The target is a BAH domain-containing protein from Rhodosorus marinus.

Target sequence: MDTDVGDYVVCSSPEYMGTTGRIVHIERNGSDPCMKLKWYWGFYEILRNIDMTGKPPIEIGELYATTTEKKLPANVTMRKIRITSKDVFDTLPQTGKGTQLFFCRFVCSLSDKKLTEAKEEDLDFEPSPRKRKAEEVDDADDRVHPSTRSGKQ

Starting minibinder sequence: MTPFEILAKKVENGNSEEVVKIQVRTLEAYAKKMPDKDKDKKIAKQQIKFLKKMLEKNIFPEATVFQTIGAMMDLGVPEEIAQDAINQ

Predicted starting complex, target first:
């Protein structure tokens, strides 16, 4: 009901079960209402596509950012989640109420089938007001690291 | 309702632990039918390990469980195997 561009979501409709991502576009008008997610991968996509030899094991609550969009019908059932950095995730309680928390450490390149460590610019986290003030002193870019995030299918 | 829709409904009703247990039974039955060298058998075994970790930690966040149902469907688990596990 209250999803909008910028929200992180997990789908629960059968054809899109478990699809995870950040809403980057919603088209409600015309003959083909749809939305686009910046796709985040979970354990299935990683296990299927990435050689994890020498990599840390996939953890409960871990997601992998991608650079790919996934198109969905606009009426897919979904729920909001939060995606943070591992550091932030480790400081927050895991609650059974409210928005479920995930963390992202890595970006996955679909074309290269490789994981790289997520950087600030790879994650589309909401900018912090405190980060803005600090960066205005030193530079114009808005990127203090209060948290980091992810999703897929 | 398909078996996967039944599982999703159980998650929505607060029965996520039951859904994880059903998924373990489902995937164990499916993996048993697969050749040992099948890549999908290896993936199914890793999914079982992930689900068992949730049981071990006694943690069943609903969005994570939806993701595990989706992973089971993407692996190609036949509906009859999932239905049999539900009926047990």
């Amino acid at each position: 009901m209250d999803t909008d561009v910028g929200d992180y979501v997990v789908c629960s409709s059968p054809e899109y079960m478990g699809t995870t991502g950040r809403i980057v576009h919603i088209e409600r008008n015309g003959s083909d209402p749809c939305m686009k997610l910046k796709w985040y991968w979970g354990f299935y996509e990683i296990l299927r596509n990435i050689d994890m030899t020498g990599k840390p094991p996939i953890e409960i609550g871990e997601l992998y950012a991608t650079t790919t969009e996934k198109k969905l019908p606009a009426n897919v059932t979904m729920r909001k989640i939060r995606i943070t950095s591992k550091d932030v995730f480790d400081t927050l309680p895991q609650t059974g109420k409210g928005t479920q928390l995930f963390f992202c450490r890595f970006v996955c390149s679909l074309s290269d089938k490789k994981l790289t460590e997520a950087k600030e610019e790879d994650l589309d986290f909401e900018p912090s007001p405190r980060k803005r003030k600090a960066e205005e002193v030193d530079d114009a870019d808005d990127r203090v690291h209060p948290s980091t995030r992810s999703g897929k299918q | 309702m398909t078996p996967f829709e039944i599982l999703a409904k159980k998650v929505e009703n607060g029965n996520s632990e039951e859904v994880v247990k059903i998924q373990v039974r489902t995937l164990e039955a499916y993996a048993k039918k697969m050749p040992d060298k099948d890549k999908d058998k290896k993936i199914a075994k890793q999914q079982i390990k992930f689900l068992k970790k949730m049981l071990e930690k006694n943690i069943f966040p609903e969005a994570t469980v939806f993701q595990t149902i989706g992973a089971m469907m993407d692996l190609g688990v036949p509906e009859e195997i999932a239905q049999d596990a539900i009926n047990q």

Nothing here has been measured at the bench: every structure and every effect on binding comes from a computational prediction.

## Ala71 to Leu

Ala71, in the binder's fourth helix, rests against the target's Phe43 and Tyr44. Could you give a verdict on Ala71 to Leu: a help, a hindrance, or neither?

A help, by prediction, so this mutant becomes the template, the design on which further edits are made. Leu71 lies against Tyr44 alone, while the binder's Gln46 picks up Phe43 and its Phe50 reaches the target's Ile58. A larger nonpolar side chain probably covers the tyrosine ring better than a methyl group can.

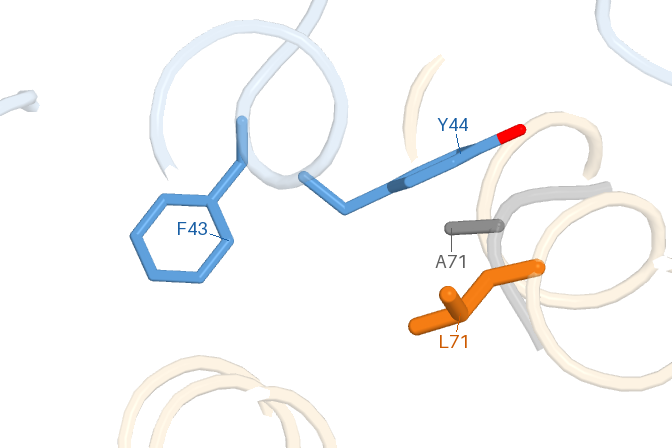
Ala71 to Leu beside Phe43 and Tyr44, with the old side chain gray, the new one orange and target residues blue. Throughout, dashed lines are the polar contacts of just the one model drawn; the text goes by what most predictions agree on, which may be fewer bonds.

## Ile43 to Trp

In the binder's third helix, Ile43 leans on the target's Arg48. What's the verdict on Ile43 to Trp?

Very unfavourable, with much weaker predicted binding. Trp43 touches the target's Leu47 as well as Arg48, but the binder's Gln46 loses Phe43 and Leu47, and its Phe50 loses Ile58. The bulky ring may keep the rest of the helix from settling.

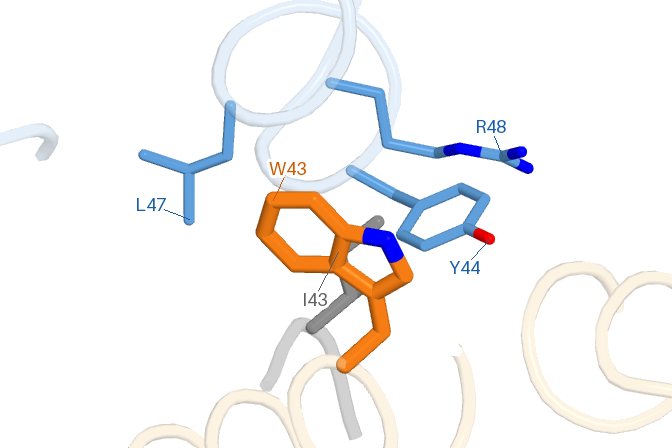
Ile43 to Trp, with the target's Tyr44, Leu47 and Arg48.

## Gln47 to Met

One turn along, the binder's Gln47 meets the target's Phe43. Would Gln47 to Met make a stronger or a weaker candidate?

Far weaker, the model suggests. Met47 still touches Phe43, but the binder's Gln46 no longer does, and its Phe50 slips off the target's Ile58 and Glu59. Methionine usually suits an aromatic neighbour, so the cost may lie in the disturbed packing nearby.

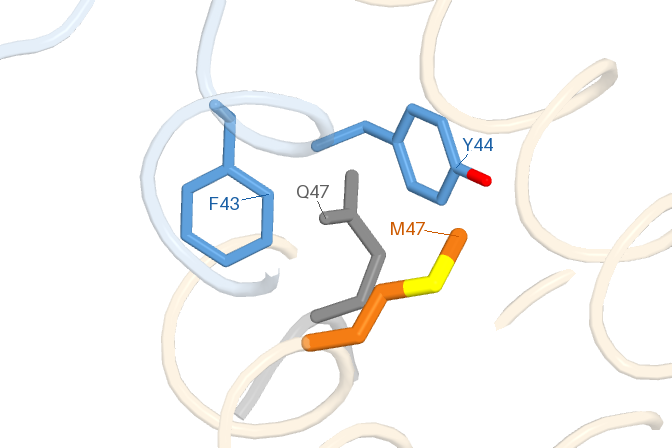
Gln47 to Met, with the target's Phe43 and Tyr44.

## Phe66 to Tyr, Leu71 to Phe

On the binder's fourth helix, Phe66 lies across the target's Val10, Ser12 and Arg79, and Leu71 against its Tyr44. Are Phe66 to Tyr and Leu71 to Phe together a help, a hindrance, or neither?

A predicted help, and both edits enter the template. Each new residue keeps its predecessor's partners, and the binder's Phe60 gains a backbone hydrogen bond to the target's Thr99. Phe71 may pair well with the Tyr44 ring, and Tyr66 brings a hydroxyl to partly polar surroundings, but neither can be credited alone.

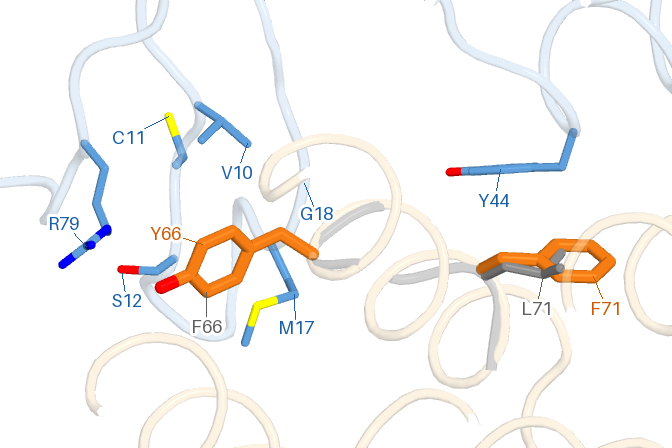
Phe66 to Tyr and Leu71 to Phe, with target residues including Val10, Ser12, Tyr44 and Arg79.

## Phe50 to Ala, Phe71 to Gln

Phe50, in the binder's third helix, spans the target's Phe43, Ile58, Glu59 and Ile60, while Phe71 covers Tyr44. What's the verdict on Phe50 to Ala with Phe71 to Gln?

Strongly unfavourable: computed binding falls a long way. The binder shifts, and Ala50 retains only Phe43 and Ile60. Gln71 hydrogen-bonds to the target's Glu45 and the backbone of Phe43 and Tyr44, but these bonds apparently cannot repay the loss of two aromatic rings.

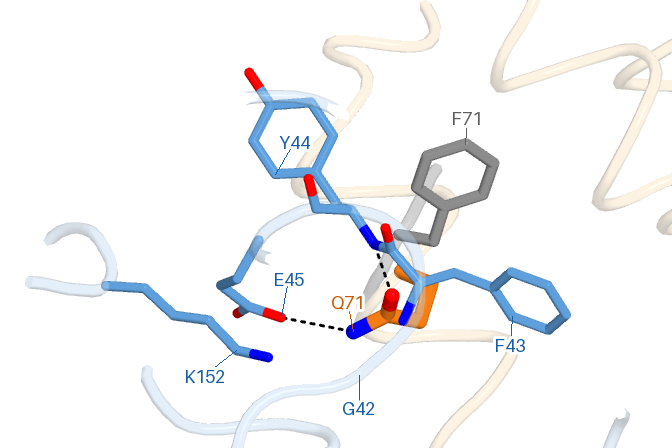
Phe71 to Gln near the target's Gly42, Phe43, Tyr44 and Glu45, with the old binder laid onto the new pose.

## Ile59 to Met, Phe60 to His

In the loop before the binder's fourth helix, Ile59 touches the target's Ile60, and Phe60 forms backbone hydrogen bonds with its Gly98 and Thr99. Would Ile59 to Met with Phe60 to His be stronger or weaker?

Weaker, according to the prediction. Met59 only grazes the target's Gln94, and His60 brushes Gly96, Gly98 and Gln100 without those bonds. The original side chains may hold the loop in a shape that lets the backbones pair.

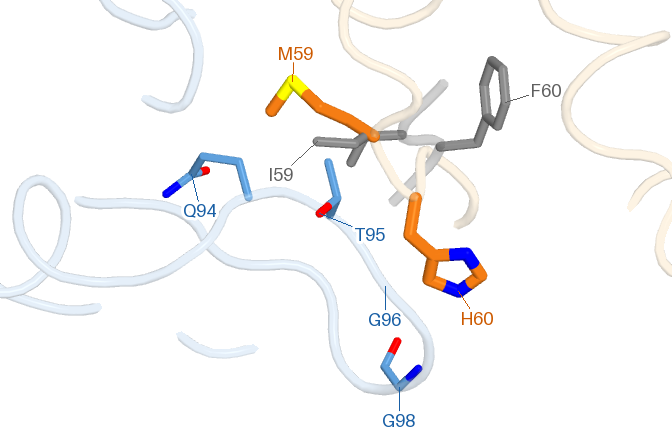
Ile59 to Met and Phe60 to His near the target's Gln94, Gly96 and Gly98, with the old binder laid onto the new pose.

## Gln47 to Leu, Tyr66 to Phe

The binder's Gln47 sits against the target's Phe43, and its Tyr66 against Val10, Ser12 and Arg79. Do Gln47 to Leu and Tyr66 to Phe help, hinder, or neither?

Neither, really, in the model, so the template stays. Both residues keep the same partners. Unless the effects cancel, the hydroxyl at 66 matters little, and position 47 can accept a nonpolar residue despite the result with methionine.

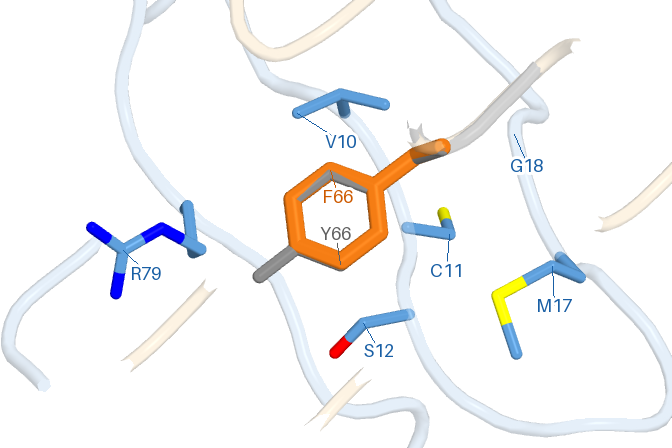
Tyr66 to Phe, with target residues including Val10, Ser12 and Arg79.

## Asp40 to Gln, Pro61 to Phe

Asp40, in the binder's third helix, forms a salt bridge with the target's Arg48, and the loop residue Pro61 nestles against the target's Ile60 and Phe102. What's the verdict on Asp40 to Gln with Pro61 to Phe?

Unfavourable, with a large predicted loss. Neutral Gln40 hardly reaches Arg48. Phe61 keeps proline's partners and adds the target's Gly61, but the binder's backbone bond from Phe60 to Thr99 disappears. The missing charge, the altered loop or both could be responsible.

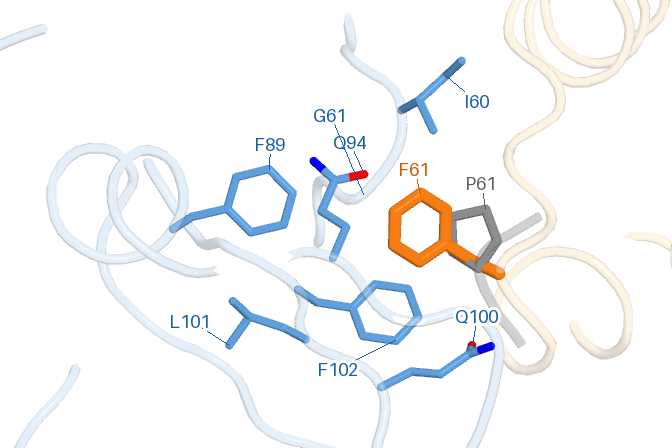
Pro61 to Phe, with target residues including Ile60, Gly61 and Phe102.

## Met54 to Phe, Ala63 to Ile

Met54, in the binder's third helix, touches the target's Ile60, and Ala63, in the fourth, tucks against its Val10 and Phe102. Would Met54 to Phe with Ala63 to Ile be a stronger or a weaker candidate?

Much weaker, by prediction. The model cannot place this mutant with confidence, so there are no reliable contacts to read. Crowding is plausible, since both side chains grow.

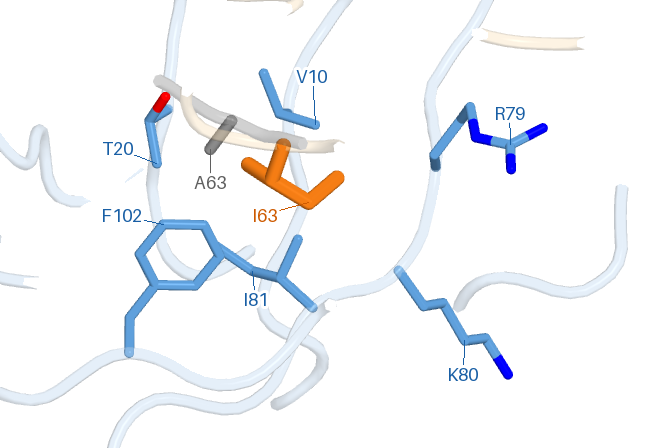
Ala63 to Ile near the target's Val10, Thr20 and Phe102, with the mutant laid onto the template's pose.

## Ala8 to Ser, Tyr66 to Arg

Ala8, in the binder's first helix, touches the target's Met17, while Tyr66 covers Val10, Ser12 and Arg79. How would you judge Ala8 to Ser with Tyr66 to Arg: help, hindrance, or neither?

A severe hindrance to modelled binding. Ser8 still meets Met17. Arg66 touches Ser12 and Met17 but leaves Val10 and brings its positive charge close to the target's Arg79. Repulsion and the lost ring are likely causes, though the serine may contribute.

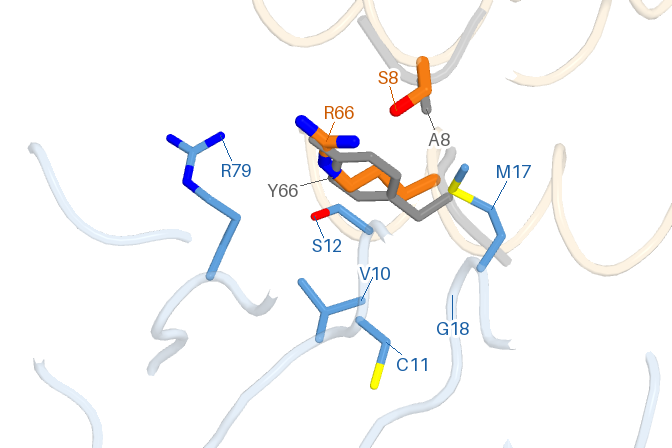
Tyr66 to Arg and Ala8 to Ser, with target residues including Val10, Ser12, Met17 and Arg79.

## Ile69 to Leu

Ile69, in the binder's fourth helix, also rests on the target's Met17. What's the verdict on Ile69 to Leu?

Neutral: predicted binding is about the same, and the edit is not kept. Leu69 preserves the contact, and the binder's Asp74 gains a salt bridge to the target's Arg48 without evident benefit. Either branched nonpolar residue seems to suit the flexible methionine.

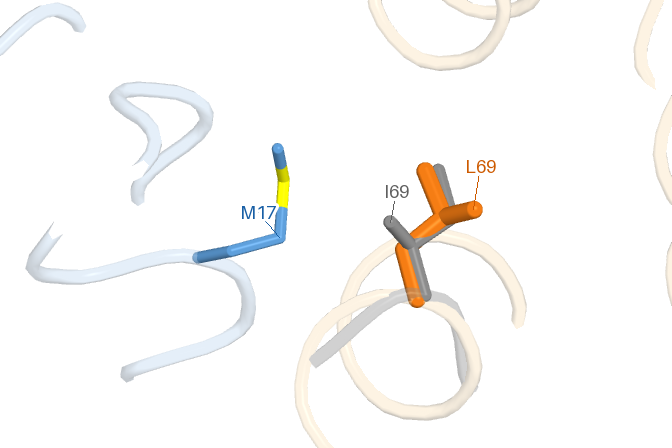
Ile69 to Leu beside the target's Met17.

## Phe50 to Leu, Phe71 to Ser

The binder's Phe50 reaches the target's Phe43 and Ile58 through Ile60, and its Phe71 meets Tyr44. Would Phe50 to Leu with Phe71 to Ser be stronger or weaker?

Far weaker, the prediction says. Leu50 gives up Ile58 and Glu59, Ser71 offers Tyr44 only a small polar group, and the binder's loop loses its bond from Phe60 to Thr99. Reduced nonpolar coverage probably explains the drop, though the two positions' shares cannot be separated.

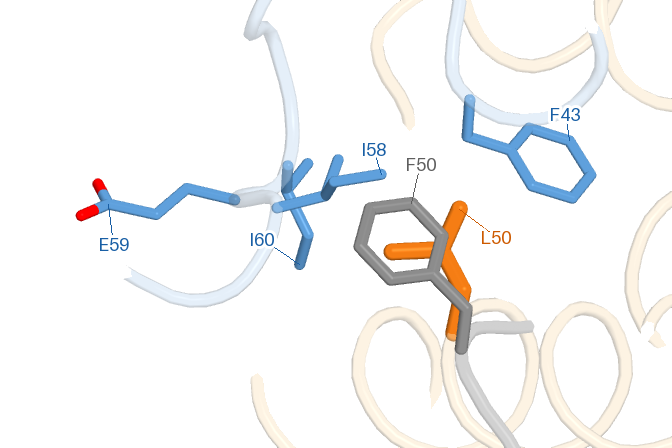
Phe50 to Leu, with the target's Phe43, Ile58, Glu59 and Ile60.

## Pro61 to Trp

The binder's Pro61 fits against the target's Ile60 and Phe102. Is Pro61 to Trp a help, a hindrance, or neither?

A hindrance, as computed. Trp61 lies against the target's Gln94, Gly96 and Gln100 instead, and the binder's Met54 loses Ile60. Compact, rigid proline seems to suit this spot better than a large aromatic residue.

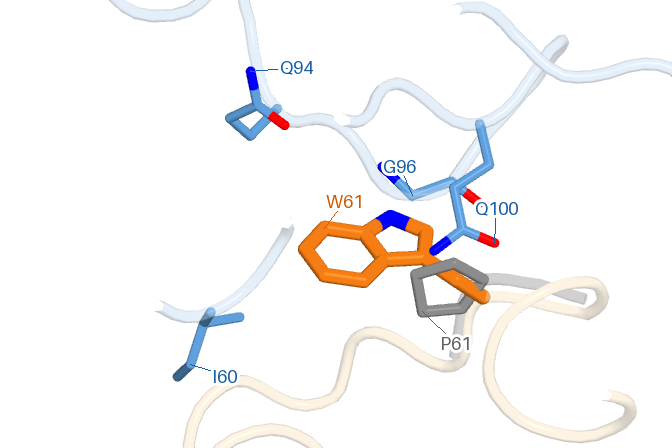
Pro61 to Trp near the target's Ile60, Gln94, Gly96 and Gln100, with the old binder laid onto the new pose.

## Asn58 to Gly, Tyr66 to Phe

The binder's loop residue Asn58 just skims the target's Gly96, and its Tyr66 lies on Val10, Ser12 and Arg79. What's the verdict on Asn58 to Gly with Tyr66 to Phe?

Unfavourable, with weaker binding expected. Phe66 keeps its partners, Gly58 makes no lasting contact, and the binder's Phe60 and Glu62 lose their backbone bonds to the target's Thr99. Since Phe66 was tolerated alongside Leu47, suspicion falls on glycine loosening the loop.

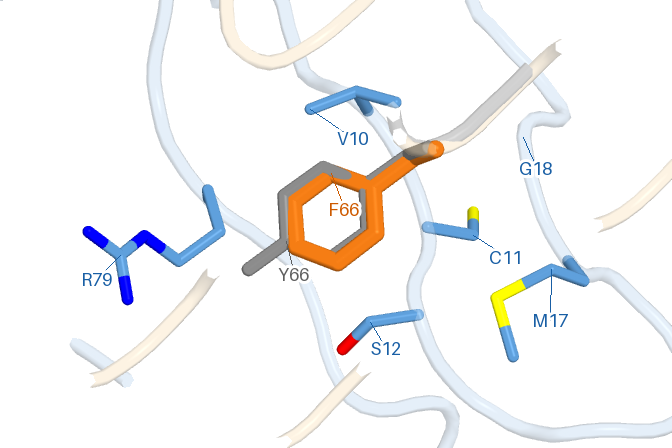
Tyr66 to Phe, shown with the target's Val10, Ser12, Met17 and Arg79.

## Phe60 to Gln, Phe71 to Ile

The backbone of the binder's Phe60 pairs with the target's Gly98 and Thr99, and its Phe71 leans on Tyr44. Would Phe60 to Gln with Phe71 to Ile make a stronger or a weaker candidate?

Weaker, it seems from the model. The binder moves, and Ile71 touches both Phe43 and Tyr44, but Gln60 merely brushes the target's Gly96. As with His60, the backbone pairing is gone, which may be the cause, although Ile71 could share the blame.

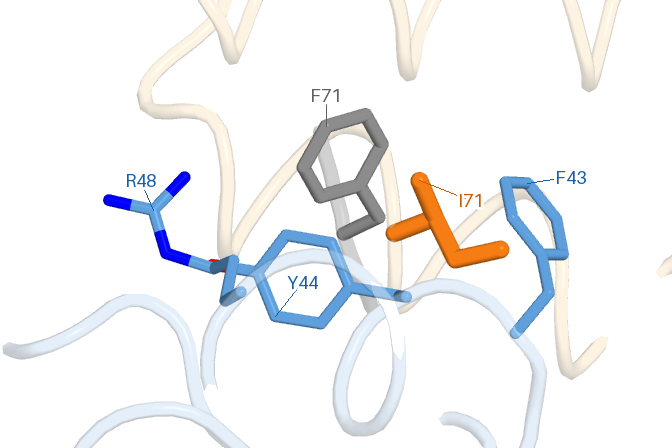
Phe71 to Ile, with the target's Phe43, Tyr44 and Arg48.

## Glu12 to Lys, Ala63 to Glu

Glu12, in the binder's first helix, scarcely reaches the target's Arg79, while Ala63 sits against Val10 and Phe102. Are Glu12 to Lys and Ala63 to Glu a help, a hindrance, or neither?

A large predicted hindrance. Lys12 finds no stable partner, Glu63 keeps only Val10, and the binder's Asp40 loses its salt bridge to Arg48. A carboxylate probably fits poorly on this nonpolar patch, and reversing the charge near Arg79 may add to the cost.

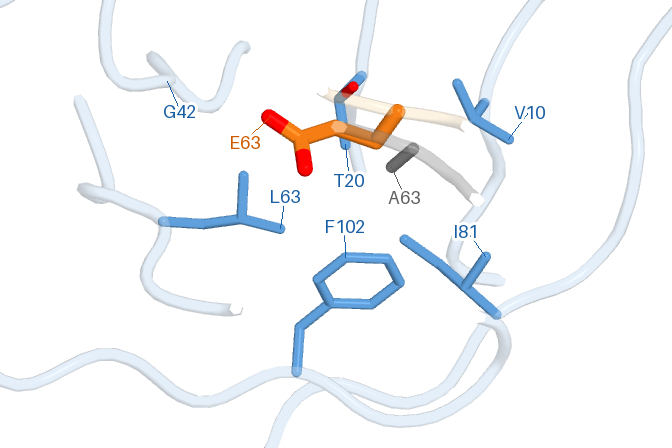
Ala63 to Glu, with target residues including Val10, Thr20 and Phe102.

## Asp40 to Glu

The binder's Asp40 pairs its charge with the target's Arg48. What's the verdict on Asp40 to Glu?

Neutral. Computed binding is essentially unchanged, and the template stands. Glu40 keeps the salt bridge, and the binder's Asp74 forms another to Arg48. Either acid's length appears acceptable to the long, flexible arginine.

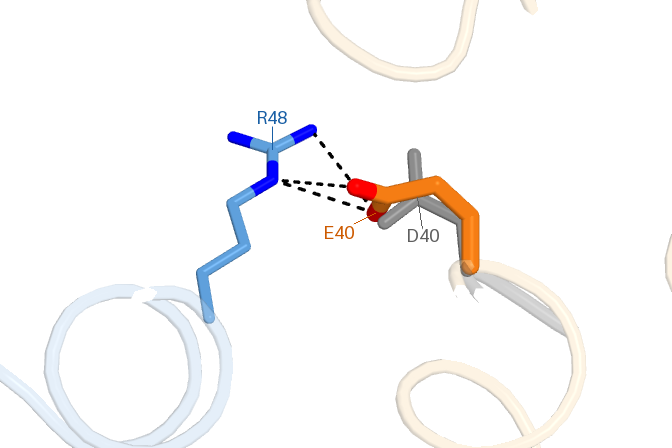
Asp40 to Glu beside the target's Arg48.

## The resulting design

The best design carries Phe66 to Tyr and Ala71 to Phe, the latter reached by way of Leu. It is predicted to bind far better than the start, with a confidently modelled interface.

Final sequence: MTPFEILAKKVENGNSEEVVKIQVRTLEAYAKKMPDKDKDKKIAKQQIKFLKKMLEKNIFPEATVYQTIGFMMDLGVPEEIAQDAINQ

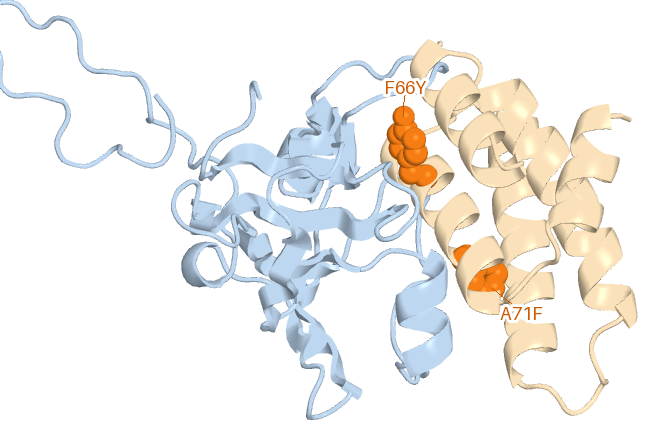
The final complex, with the target pale blue, the binder pale orange and the side chains that differ from the start as orange spheres.

## What the target wants

The predictions favor large nonpolar side chains at binder position 71, against the target's Tyr44, and at 50, across its Phe43 and Ile58 through Ile60. Phenylalanine serves at both, and shrinking them together is costly. Position 66 seems to want an aromatic ring, Tyr or Phe, over the target's Val10, Ser12 and Arg79. Either Asp or Glu at 40 suits its Arg48, and either Ile or Leu at 69 suits its Met17.

They also favor leaving the binder's loop from Asn58 to Pro61 intact, with its backbone paired to the target's Gly98 and Thr99, and keeping Ala63 small against Val10 and Phe102. Avoid Trp at binder positions 43 and 61 and Met at 47, each of which lowers predicted binding on its own. A positive charge facing the target's Arg79, and bulk or charge at binder position 63, also look risky, though that evidence comes only from paired edits.